The binder covered a largely polar surface on a DUF4286 domain-containing protein from Bacteroidota. Two stretches of the target, mostly helical and edged by loops, came together there to present a mixture of charged and aromatic side chains.

Target sequence: MILYNVTVSLDENIEADWLQWMKEDHIPKVMDTGMFVDRKIFKLLSHEQEGAITYAIQYFADSINHIHEYQEKYAEALQAQHTEKFKDKFVAFRTMLEHVD

Starting antibody Fv: VH: QVQLVQSGAEVKKPGASVKVSCKGSGYSLKKVNVHWVRQAPGQRLEWIGEILAGIGLEKYNQKFKGRVTLTVDISASTAYMELSSLRSEDTAVYYCARNDTSRDIIALLIWGQGTLVTVSS VL: DVVMTQSPLSLPVTPGEPASISCRSSQSVLSSYGYTWLNWYLQKPGQSPQLLIYGVSDRASGVPDRFSGSGSGTDFTLKISRVEAEDVGVYYCMQDLKSPYTFGQGTKVEIK

Here is the predicted structure of the unmutated complex.
Amino acid sequence: MILYNVTVSLDENIEADWLQWMKEDHIPKVMDTGMFVDRKIFKLLSHEQEGAITYAIQYFADSINHIHEYQEKYAEALQAQHTEKFKDKFVAFRTMLEHVD
Amino acid sequence: QVQLVQSGAEVKKPGASVKVSCKGSGYSLKKVNVHWVRQAPGQRLEWIGEILAGIGLEKYNQKFKGRVTLTVDISASTAYMELSSLRSEDTAVYYCARNDTSRDIIALLIWGQGTLVTVSS
Amino acid sequence: DVVMTQSPLSLPVTPGEPASISCRSSQSVLSSYGYTWLNWYLQKPGQSPQLLIYGVSDRASGVPDRFSGSGSGTDFTLKISRVEAEDVGVYYCMQDLKSPYTFGQGTKVEIK
Repeated sequence: MILYNVTVSLDENIEADWLQWMKEDHIPKVMDTGMFVDRKIFKLLSHEQEGAITYAIQYFADSINHIHEYQEKYAEALQAQHTEKFKDKFVAFRTMLEHVD
Repeated sequence: QVQLVQSGAEVKKPGASVKVSCKGSGYSLKKVNVHWVRQAPGQRLEWIGEILAGIGLEKYNQKFKGRVTLTVDISASTAYMELSSLRSEDTAVYYCARNDTSRDIIALLIWGQGTLVTVSS
Repeated sequence: DVVMTQSPLSLPVTPGEPASISCRSSQSVLSSYGYTWLNWYLQKPGQSPQLLIYGVSDRASGVPDRFSGSGSGTDFTLKISRVEAEDVGVYYCMQDLKSPYTFGQGTKVEIK
């Protein structure tokens, strides 16, 4: 099991619109690539900064090969959709984690 | 068993169009990246394009852009390739193909049986 | 476009002998994430292509272990340790990293 973790820090004034769009449109499209078997979304509660809100979107894949395909074939188009809608109102970074227990 | 079953052979005149179907069984095509590949007689395999319907992704080999349209009817579990303005050099066997990510294989594993399209005057 | 060049283009073999097929890409097919997008197919007479090897060296399900792939950079090799009669056909290398995805010319393996 591999976790593809996307951390997004938002301007707080877009949180409601961003969360609705993520749940109703963007996350379903990422899942519709067929590369991931599950997803979870978490709001960061520690290390809060004034004017910024942070979320972790977690996508679970059965193998690293599914993440290879996602990153090389689909990720750019989907990330562009996110950037087009919320340009200059967020920063994001991505990590991959392997389940070890 | 996962299979891709294609429509039958076609004979067309130059300037006509052809639409080849590729029916998937045992799964939905919404989350499946379907590729199209052709092989002219005595020639190498040639990639035409791919479509992933669930995210609206369509990629085409630029050689065919403007003449090829890829579509998916999700409710019918059927992918289509339409090639217009046919020329004699479009005579080939046309294949649909997909991977099988349930087996951790990200290369084209599952191929249709092929559809012969003959373009003759 | 990434040009895939195979050698030899024709390979007559005696059953039980080894066979080796070379493939060279005009550009690297290694992704920034460390996966090499190089595959091998066999097309038996009158059949659709059949995946043998993906990711340079991983055998597809049901492919006998007499088939092995190797290579790095732009130079790749498919080996058959002991050719059997059922192995006749045309072998293609293929890259699926850079659009348009491209195949080699094919290597026709036949029993002499």

Antibody residues carry the prefix H: for the heavy chain or L: for the light chain, and target residues carry none. Numbering is sequential along each chain. At the start, the heavy chain lay against the Lys29 to Gly34 stretch and parts of Ser63 to Tyr74, while the light chain met residues from His68 to Lys73.

All structures and binding outcomes were computational predictions, and none was measured. Each candidate was made from, and compared with, the best design so far, called the parent.

## Candidate 1: H:L52H

When H:L52H was introduced in CDR-H2, the predicted verdict for binding was a large improvement. Leucine had rested against Thr33 and Tyr74. Histidine kept both contacts and added a hydrogen bond to the Thr33 backbone, so its advantage probably lay in a ring that can both pack and bond. This candidate became the parent.

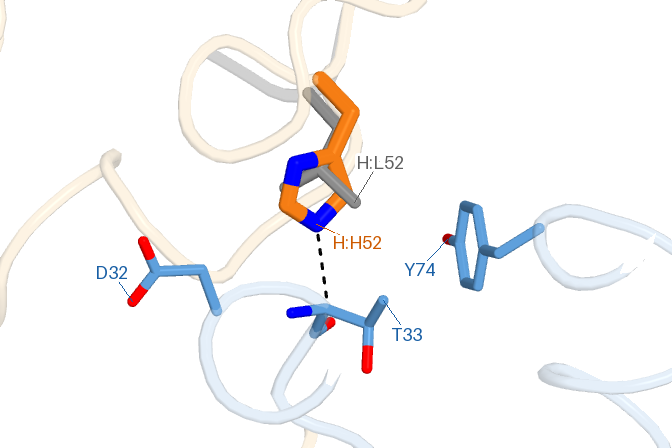
H:L52H beside Asp32, Thr33 and Tyr74, with the old side chain in gray, the new one in orange and target residues in blue. These views use one predicted model apiece and draw its polar contacts as dashes; the text counts only contacts that most of the models share.

## Candidate 2: L:L97Y

Benchmarked against the parent, the L:L97Y variant ranked about equally for predicted binding. Leucine and tyrosine both leaned on Glu72 from this CDR-L3 position, and the ring and hydroxyl found no further partner. The swap was not kept.

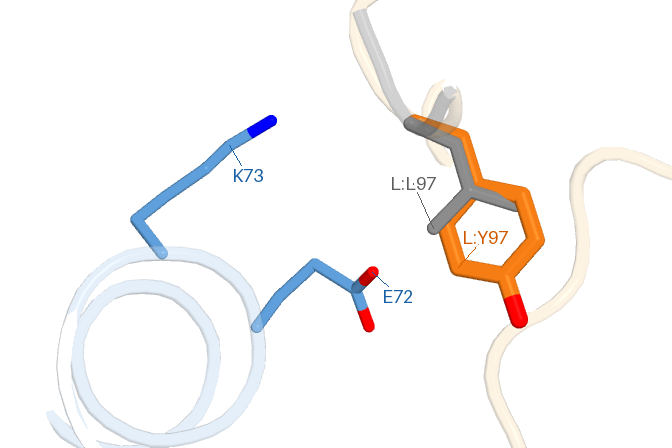
L:L97Y beside target residues Glu72 and Lys73.

## Candidate 3: H:D104Y

In the calculations, H:D104Y appeared to compromise binding. The aspartate, in CDR-H3, had hydrogen-bonded to Asn65 through its backbone. Tyrosine lay against Asp62, Ser63 and His66 instead, and neighboring H:Arg103 lost its backbone bond to His66. Accommodating the ring may have shifted the loop away from its polar partners. The parent was retained.

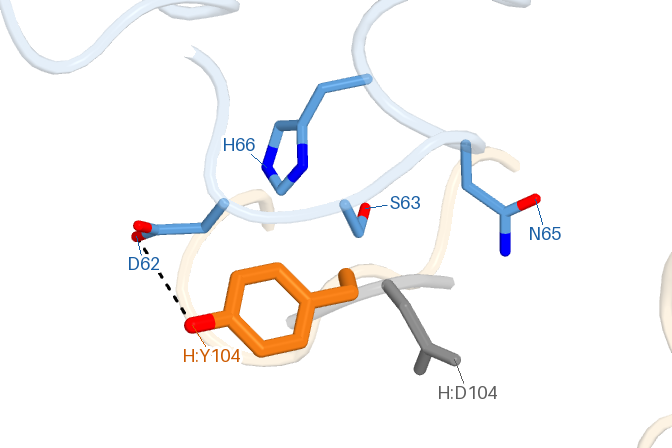
H:D104Y with Asp62, Ser63, Asn65 and His66 of the target.

## Candidate 4: L:Y33W

With L:Y33W in CDR-L1, the computed verdict for binding was essentially no change. Tyrosine had touched Gln71, whereas tryptophan also reached Tyr4 and Met96. Elsewhere, H:Lys59 bonded to the Lys73 backbone and L:Ser31 met Glu72. The wider footprint brought no evident advantage, and the swap was set aside.

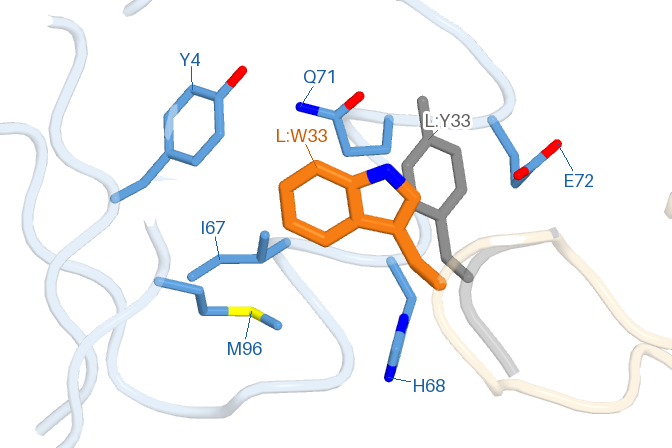
L:Y33W among target residues including Tyr4, Gln71 and Met96.

## Candidate 5: H:H52L and L:V29L

Compared with the parent, the variant carrying H:H52L and L:V29L ranked lower for predicted binding. The restored H:Leu52 still touched Thr33 and Tyr74 but could not bond to the Thr33 backbone. In CDR-L1, neither L:Val29 nor L:Leu29 had a consistent target partner. Given candidate 1, removal of the histidine was the likelier cause. Neither swap was kept.

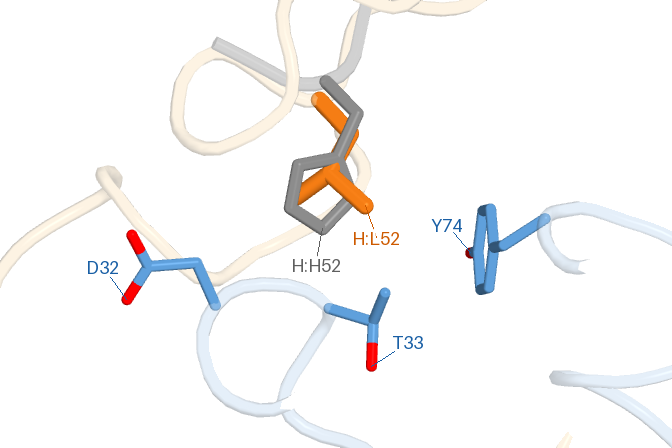
H:H52L beside target residues Asp32, Thr33 and Tyr74.

## Candidate 6: L:D96E

As modelled, L:D96E appeared neutral for binding. The CDR-L3 aspartate had bonded to Lys73 through its backbone. The longer glutamate lay along that lysine and formed a salt bridge, while L:Tyr101 lost its hydrogen bond to it and H:Thr101 gained contact with Gly34. One way of holding Lys73 seemed to replace another, and the parent stayed.

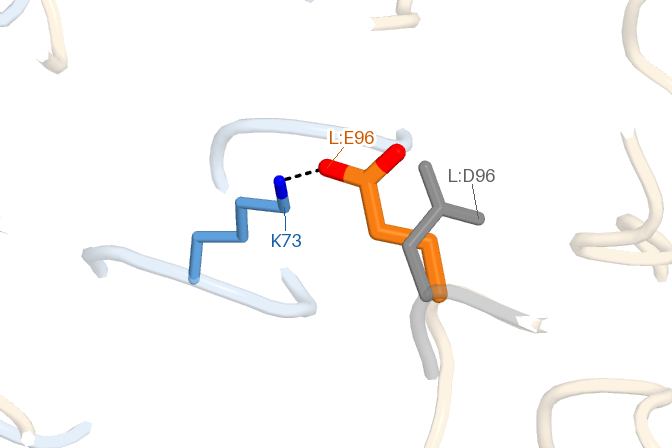
L:D96E next to the target's Lys73.

## Candidate 7: L:L97V

Once L:L97V was introduced, the prediction was a large impairment of binding. Leucine had reached Glu72, but valine made no lasting target contact. L:Trp37 also came away from Glu69 and Lys73, and H:Asn33 lost its bond to Tyr74. A new hydrogen bond from L:Ser31 to Glu72 and a salt bridge from L:Asp96 to Lys73 did not compensate. Since tyrosine had been tolerated, the short, beta-branched valine probably lacked the necessary reach. It was dropped.

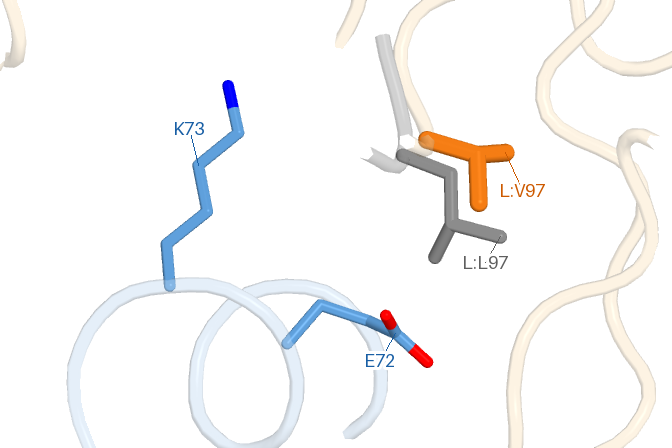
L:L97V with Glu72 and Lys73 of the target.

## Candidate 8: H:I55L and L:Y101G

Set against the parent, the combination of H:I55L and L:Y101G ranked far lower for predicted binding. H:Ile55 in CDR-H2 had nestled among Lys29, Asp32, Thr33 and Tyr74, and L:Tyr101 in CDR-L3 had hydrogen-bonded to Lys73. The candidate could not be placed reliably on the target, leaving its contacts unknown. Either the altered branching or the removal of an entire aromatic side chain could have mattered. Both swaps were discarded.

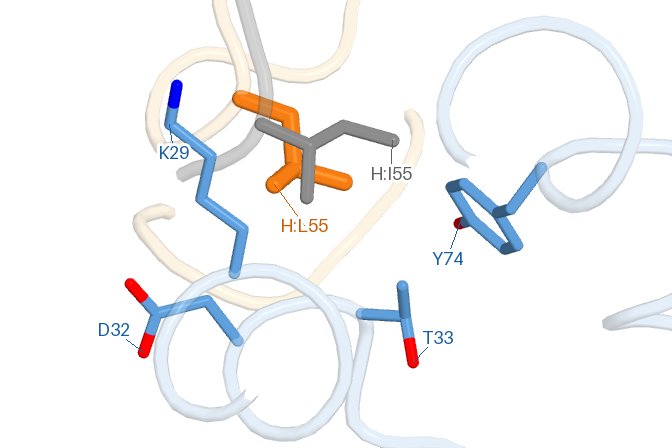
H:I55L with target residues Lys29, Asp32, Thr33 and Tyr74.

## Candidate 9: H:T101S

According to the predictions, H:T101S left binding about the same. Serine preserved this CDR-H3 position's backbone bond to His66, packed against that residue and added a hydrogen bond to Glu69. H:Asp104 gained a bond to Ser63 and packing with Asn65, but H:Arg103 lost its backbone bond to His66. These changes may have offset one another, and threonine was retained.

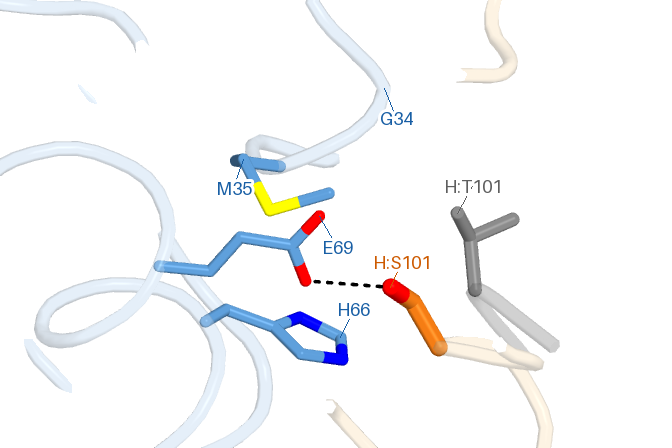
H:T101S amid the target's Gly34, Met35, His66 and Glu69.

## Candidate 10: H:D104I

With H:D104I in place, the computed verdict for binding was severe impairment. Aspartate had supplied a backbone bond to Asn65, but the isoleucine complex was too uncertain for its contacts to be read. Together with the tyrosine result, this suggested that a small polar residue suited this part of CDR-H3 better than a bulkier, more hydrophobic one. The parent was unchanged.

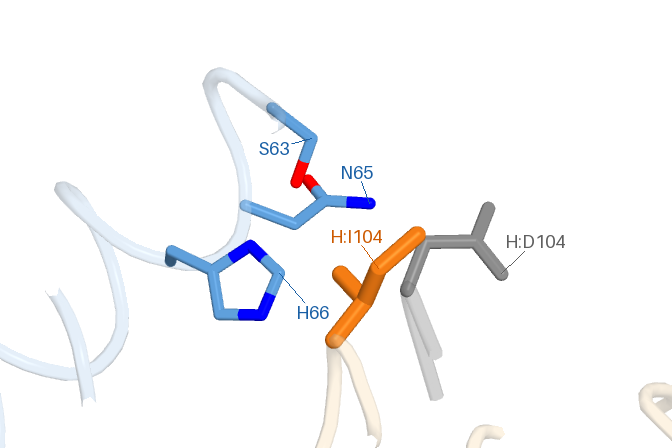
H:D104I with Ser63, Asn65 and His66 of the target.

## Candidate 11: H:I55V and L:Y33W

Benchmarked against the parent, the variant with H:I55V and L:Y33W ranked lower for predicted binding. Valine, one carbon smaller than isoleucine, kept Asp32, Thr33 and Tyr74 but no longer reached Lys29. Tryptophan added Ile67 and Met96 to the existing Gln71 contact. H:Thr101 met Met35 and L:Ser31 met Glu72, while H:Asn33 lost its packing with Tyr74. Because L:Y33W alone had been neutral, suspicion fell on the valine, although it was never tried singly. Neither swap was carried forward.

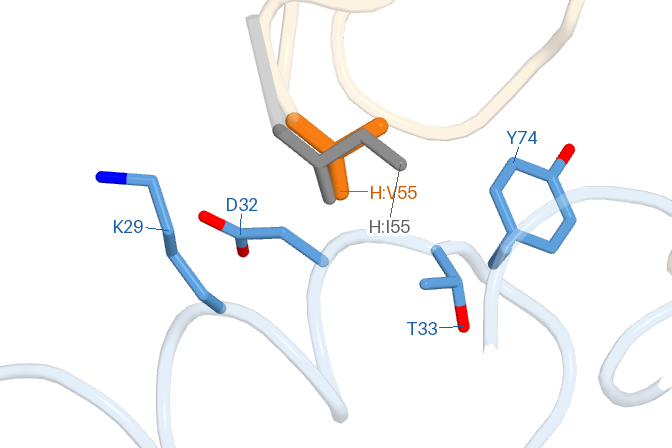
H:I55V beside target residues Lys29, Asp32, Thr33 and Tyr74.

## Candidate 12: H:H52F

In the model, H:H52F appeared to weaken binding. Phenylalanine covered Thr33 and Tyr74 as histidine had, but lacked the bond to the Thr33 backbone. Nearby, H:Lys31 traded Gly34 for a salt bridge with Asp32, H:Ile55 traded Asp32 for a backbone bond to Gln81, H:Thr101 reached Met35, and H:Asn33 lost its bond to Tyr74. With both leucine and phenylalanine falling short, histidine's polar nitrogens seemed to supply what packing alone could not. Histidine stayed.

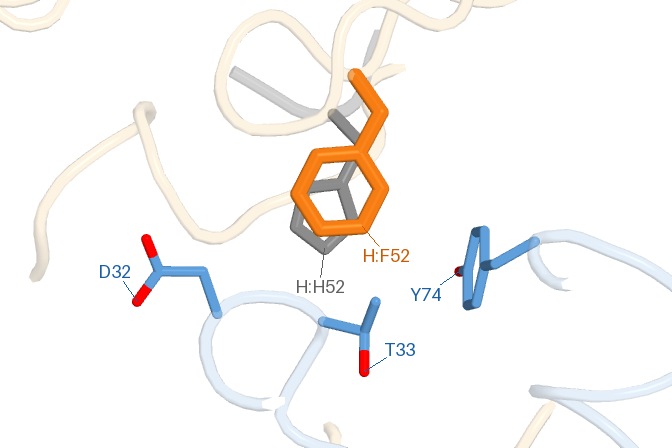
H:H52F with the target's Asp32, Thr33 and Tyr74.

## Candidate 13: H:R103T

When H:R103T was introduced in CDR-H3, the predicted verdict for binding was improvement. Arginine and threonine made the same backbone hydrogen bond to His66, so the contacts did not explain the gain. A shorter, less flexible side chain may have helped the loop hold its shape. This candidate became the parent.

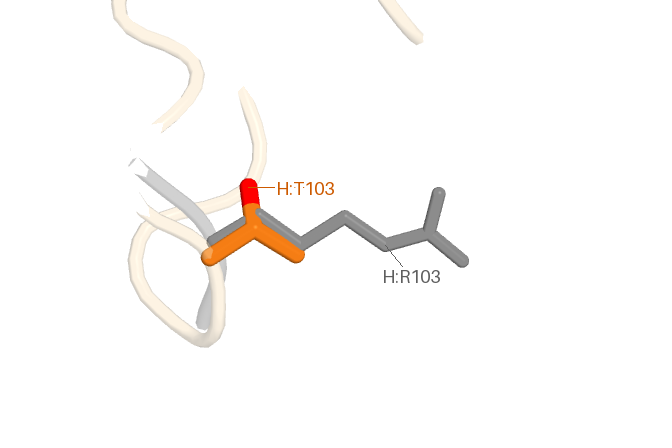
H:R103T, with no target residue near enough to be drawn.

## Candidate 14: H:K31R

Relative to the new parent, the H:K31R variant ranked about equally for predicted binding. Both side chains lay against Asp32 and Gly34 from CDR-H1, and arginine added a salt bridge with Asp32. Such pairing must repay the cost of shedding water, which may be why it brought no clear benefit. Lysine was retained.

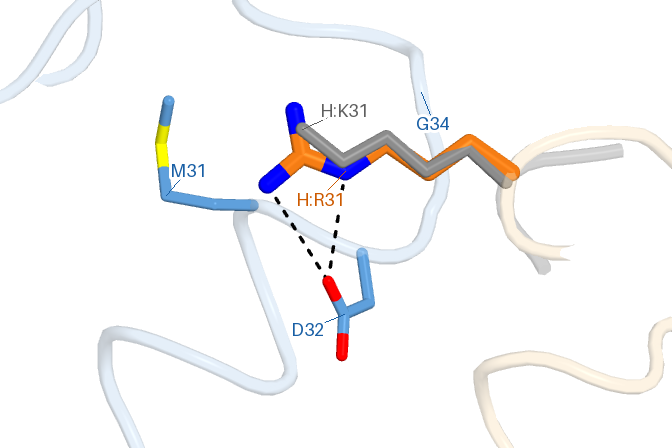
H:K31R beside target residues Met31, Asp32 and Gly34.

## Candidate 15: H:N33A and H:N99I

By the calculations, H:N33A and H:N99I together appeared to boost binding. H:Asn33 in CDR-H1 had packed and hydrogen-bonded with Tyr74, which alanine only grazed. In CDR-H3, isoleucine replaced the hydrogen bond from H:Asn99 to Glu69 with packing. H:Lys59 gained a bond to the Lys73 backbone, and L:Tyr101 went from bonding with Lys73 to resting against it. Nonpolar side chains may have been cheaper to bury than the two amides, but neither swap could be credited alone. Both were kept.

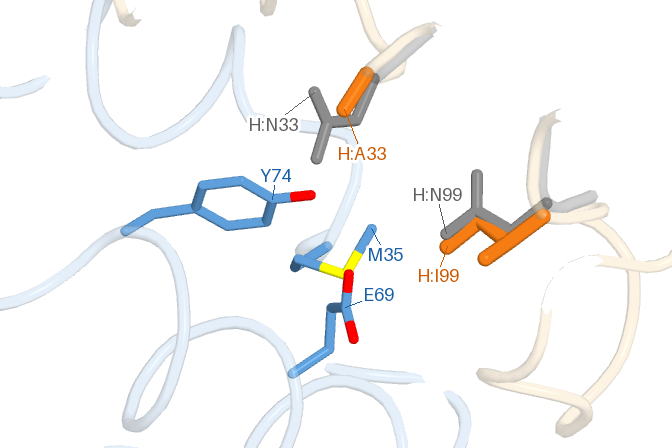
H:N99I and H:N33A with the target's Met35, Glu69 and Tyr74.

## The resulting design

Candidate 15 was the best overall, ranking far above the start for predicted binding, with a confidently modelled interface. It carried H:L52H, H:R103T, H:N33A and H:N99I.

Final sequence: VH: QVQLVQSGAEVKKPGASVKVSCKGSGYSLKKVAVHWVRQAPGQRLEWIGEIHAGIGLEKYNQKFKGRVTLTVDISASTAYMELSSLRSEDTAVYYCARIDTSTDIIALLIWGQGTLVTVSS VL: DVVMTQSPLSLPVTPGEPASISCRSSQSVLSSYGYTWLNWYLQKPGQSPQLLIYGVSDRASGVPDRFSGSGSGTDFTLKISRVEAEDVGVYYCMQDLKSPYTFGQGTKVEIK

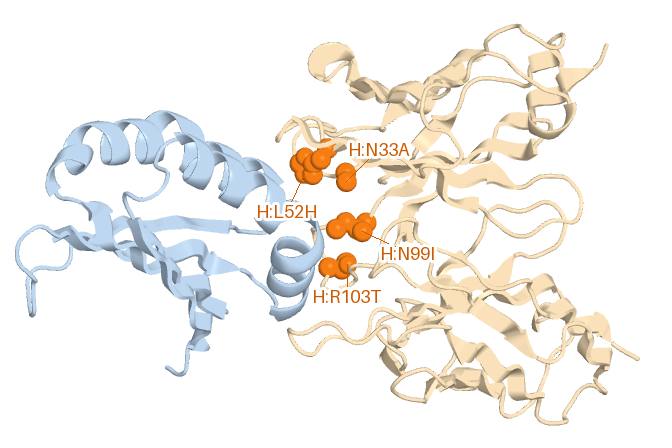
The whole final complex, with the target in pale blue, the binder in pale orange and side chains that differ from the start as orange spheres.

## What the predictions favored

Around Thr33 and Tyr74, the predictions favored packing combined with a hydrogen bond to the target's backbone. H:His52 provided both, while H:Ile55 supplied a hydrophobic side chain long enough to reach Lys29.

At Asn65 and His66, CDR-H3 bonded through its own backbone at H:Thr101, H:Thr103 and H:Asp104, and small polar side chains were preferred. Beside Tyr74 and Glu69, the nonpolar pair H:Ala33 and H:Ile99 was favored over two asparagines.

The light chain covered His68 to Lys73 largely with aromatic residues, notably L:Trp37, and fared best with leucine or tyrosine at L:97 to reach Glu72.

The predictions argued against leucine or phenylalanine at H:52, tyrosine or isoleucine at H:104, and valine at L:97. Altering H:Ile55 or reducing L:Tyr101 to glycine also looked unfavorable, though only in paired swaps. A larger ring at L:33 and added salt bridges at H:31 or L:96 brought no clear gain in predicted binding.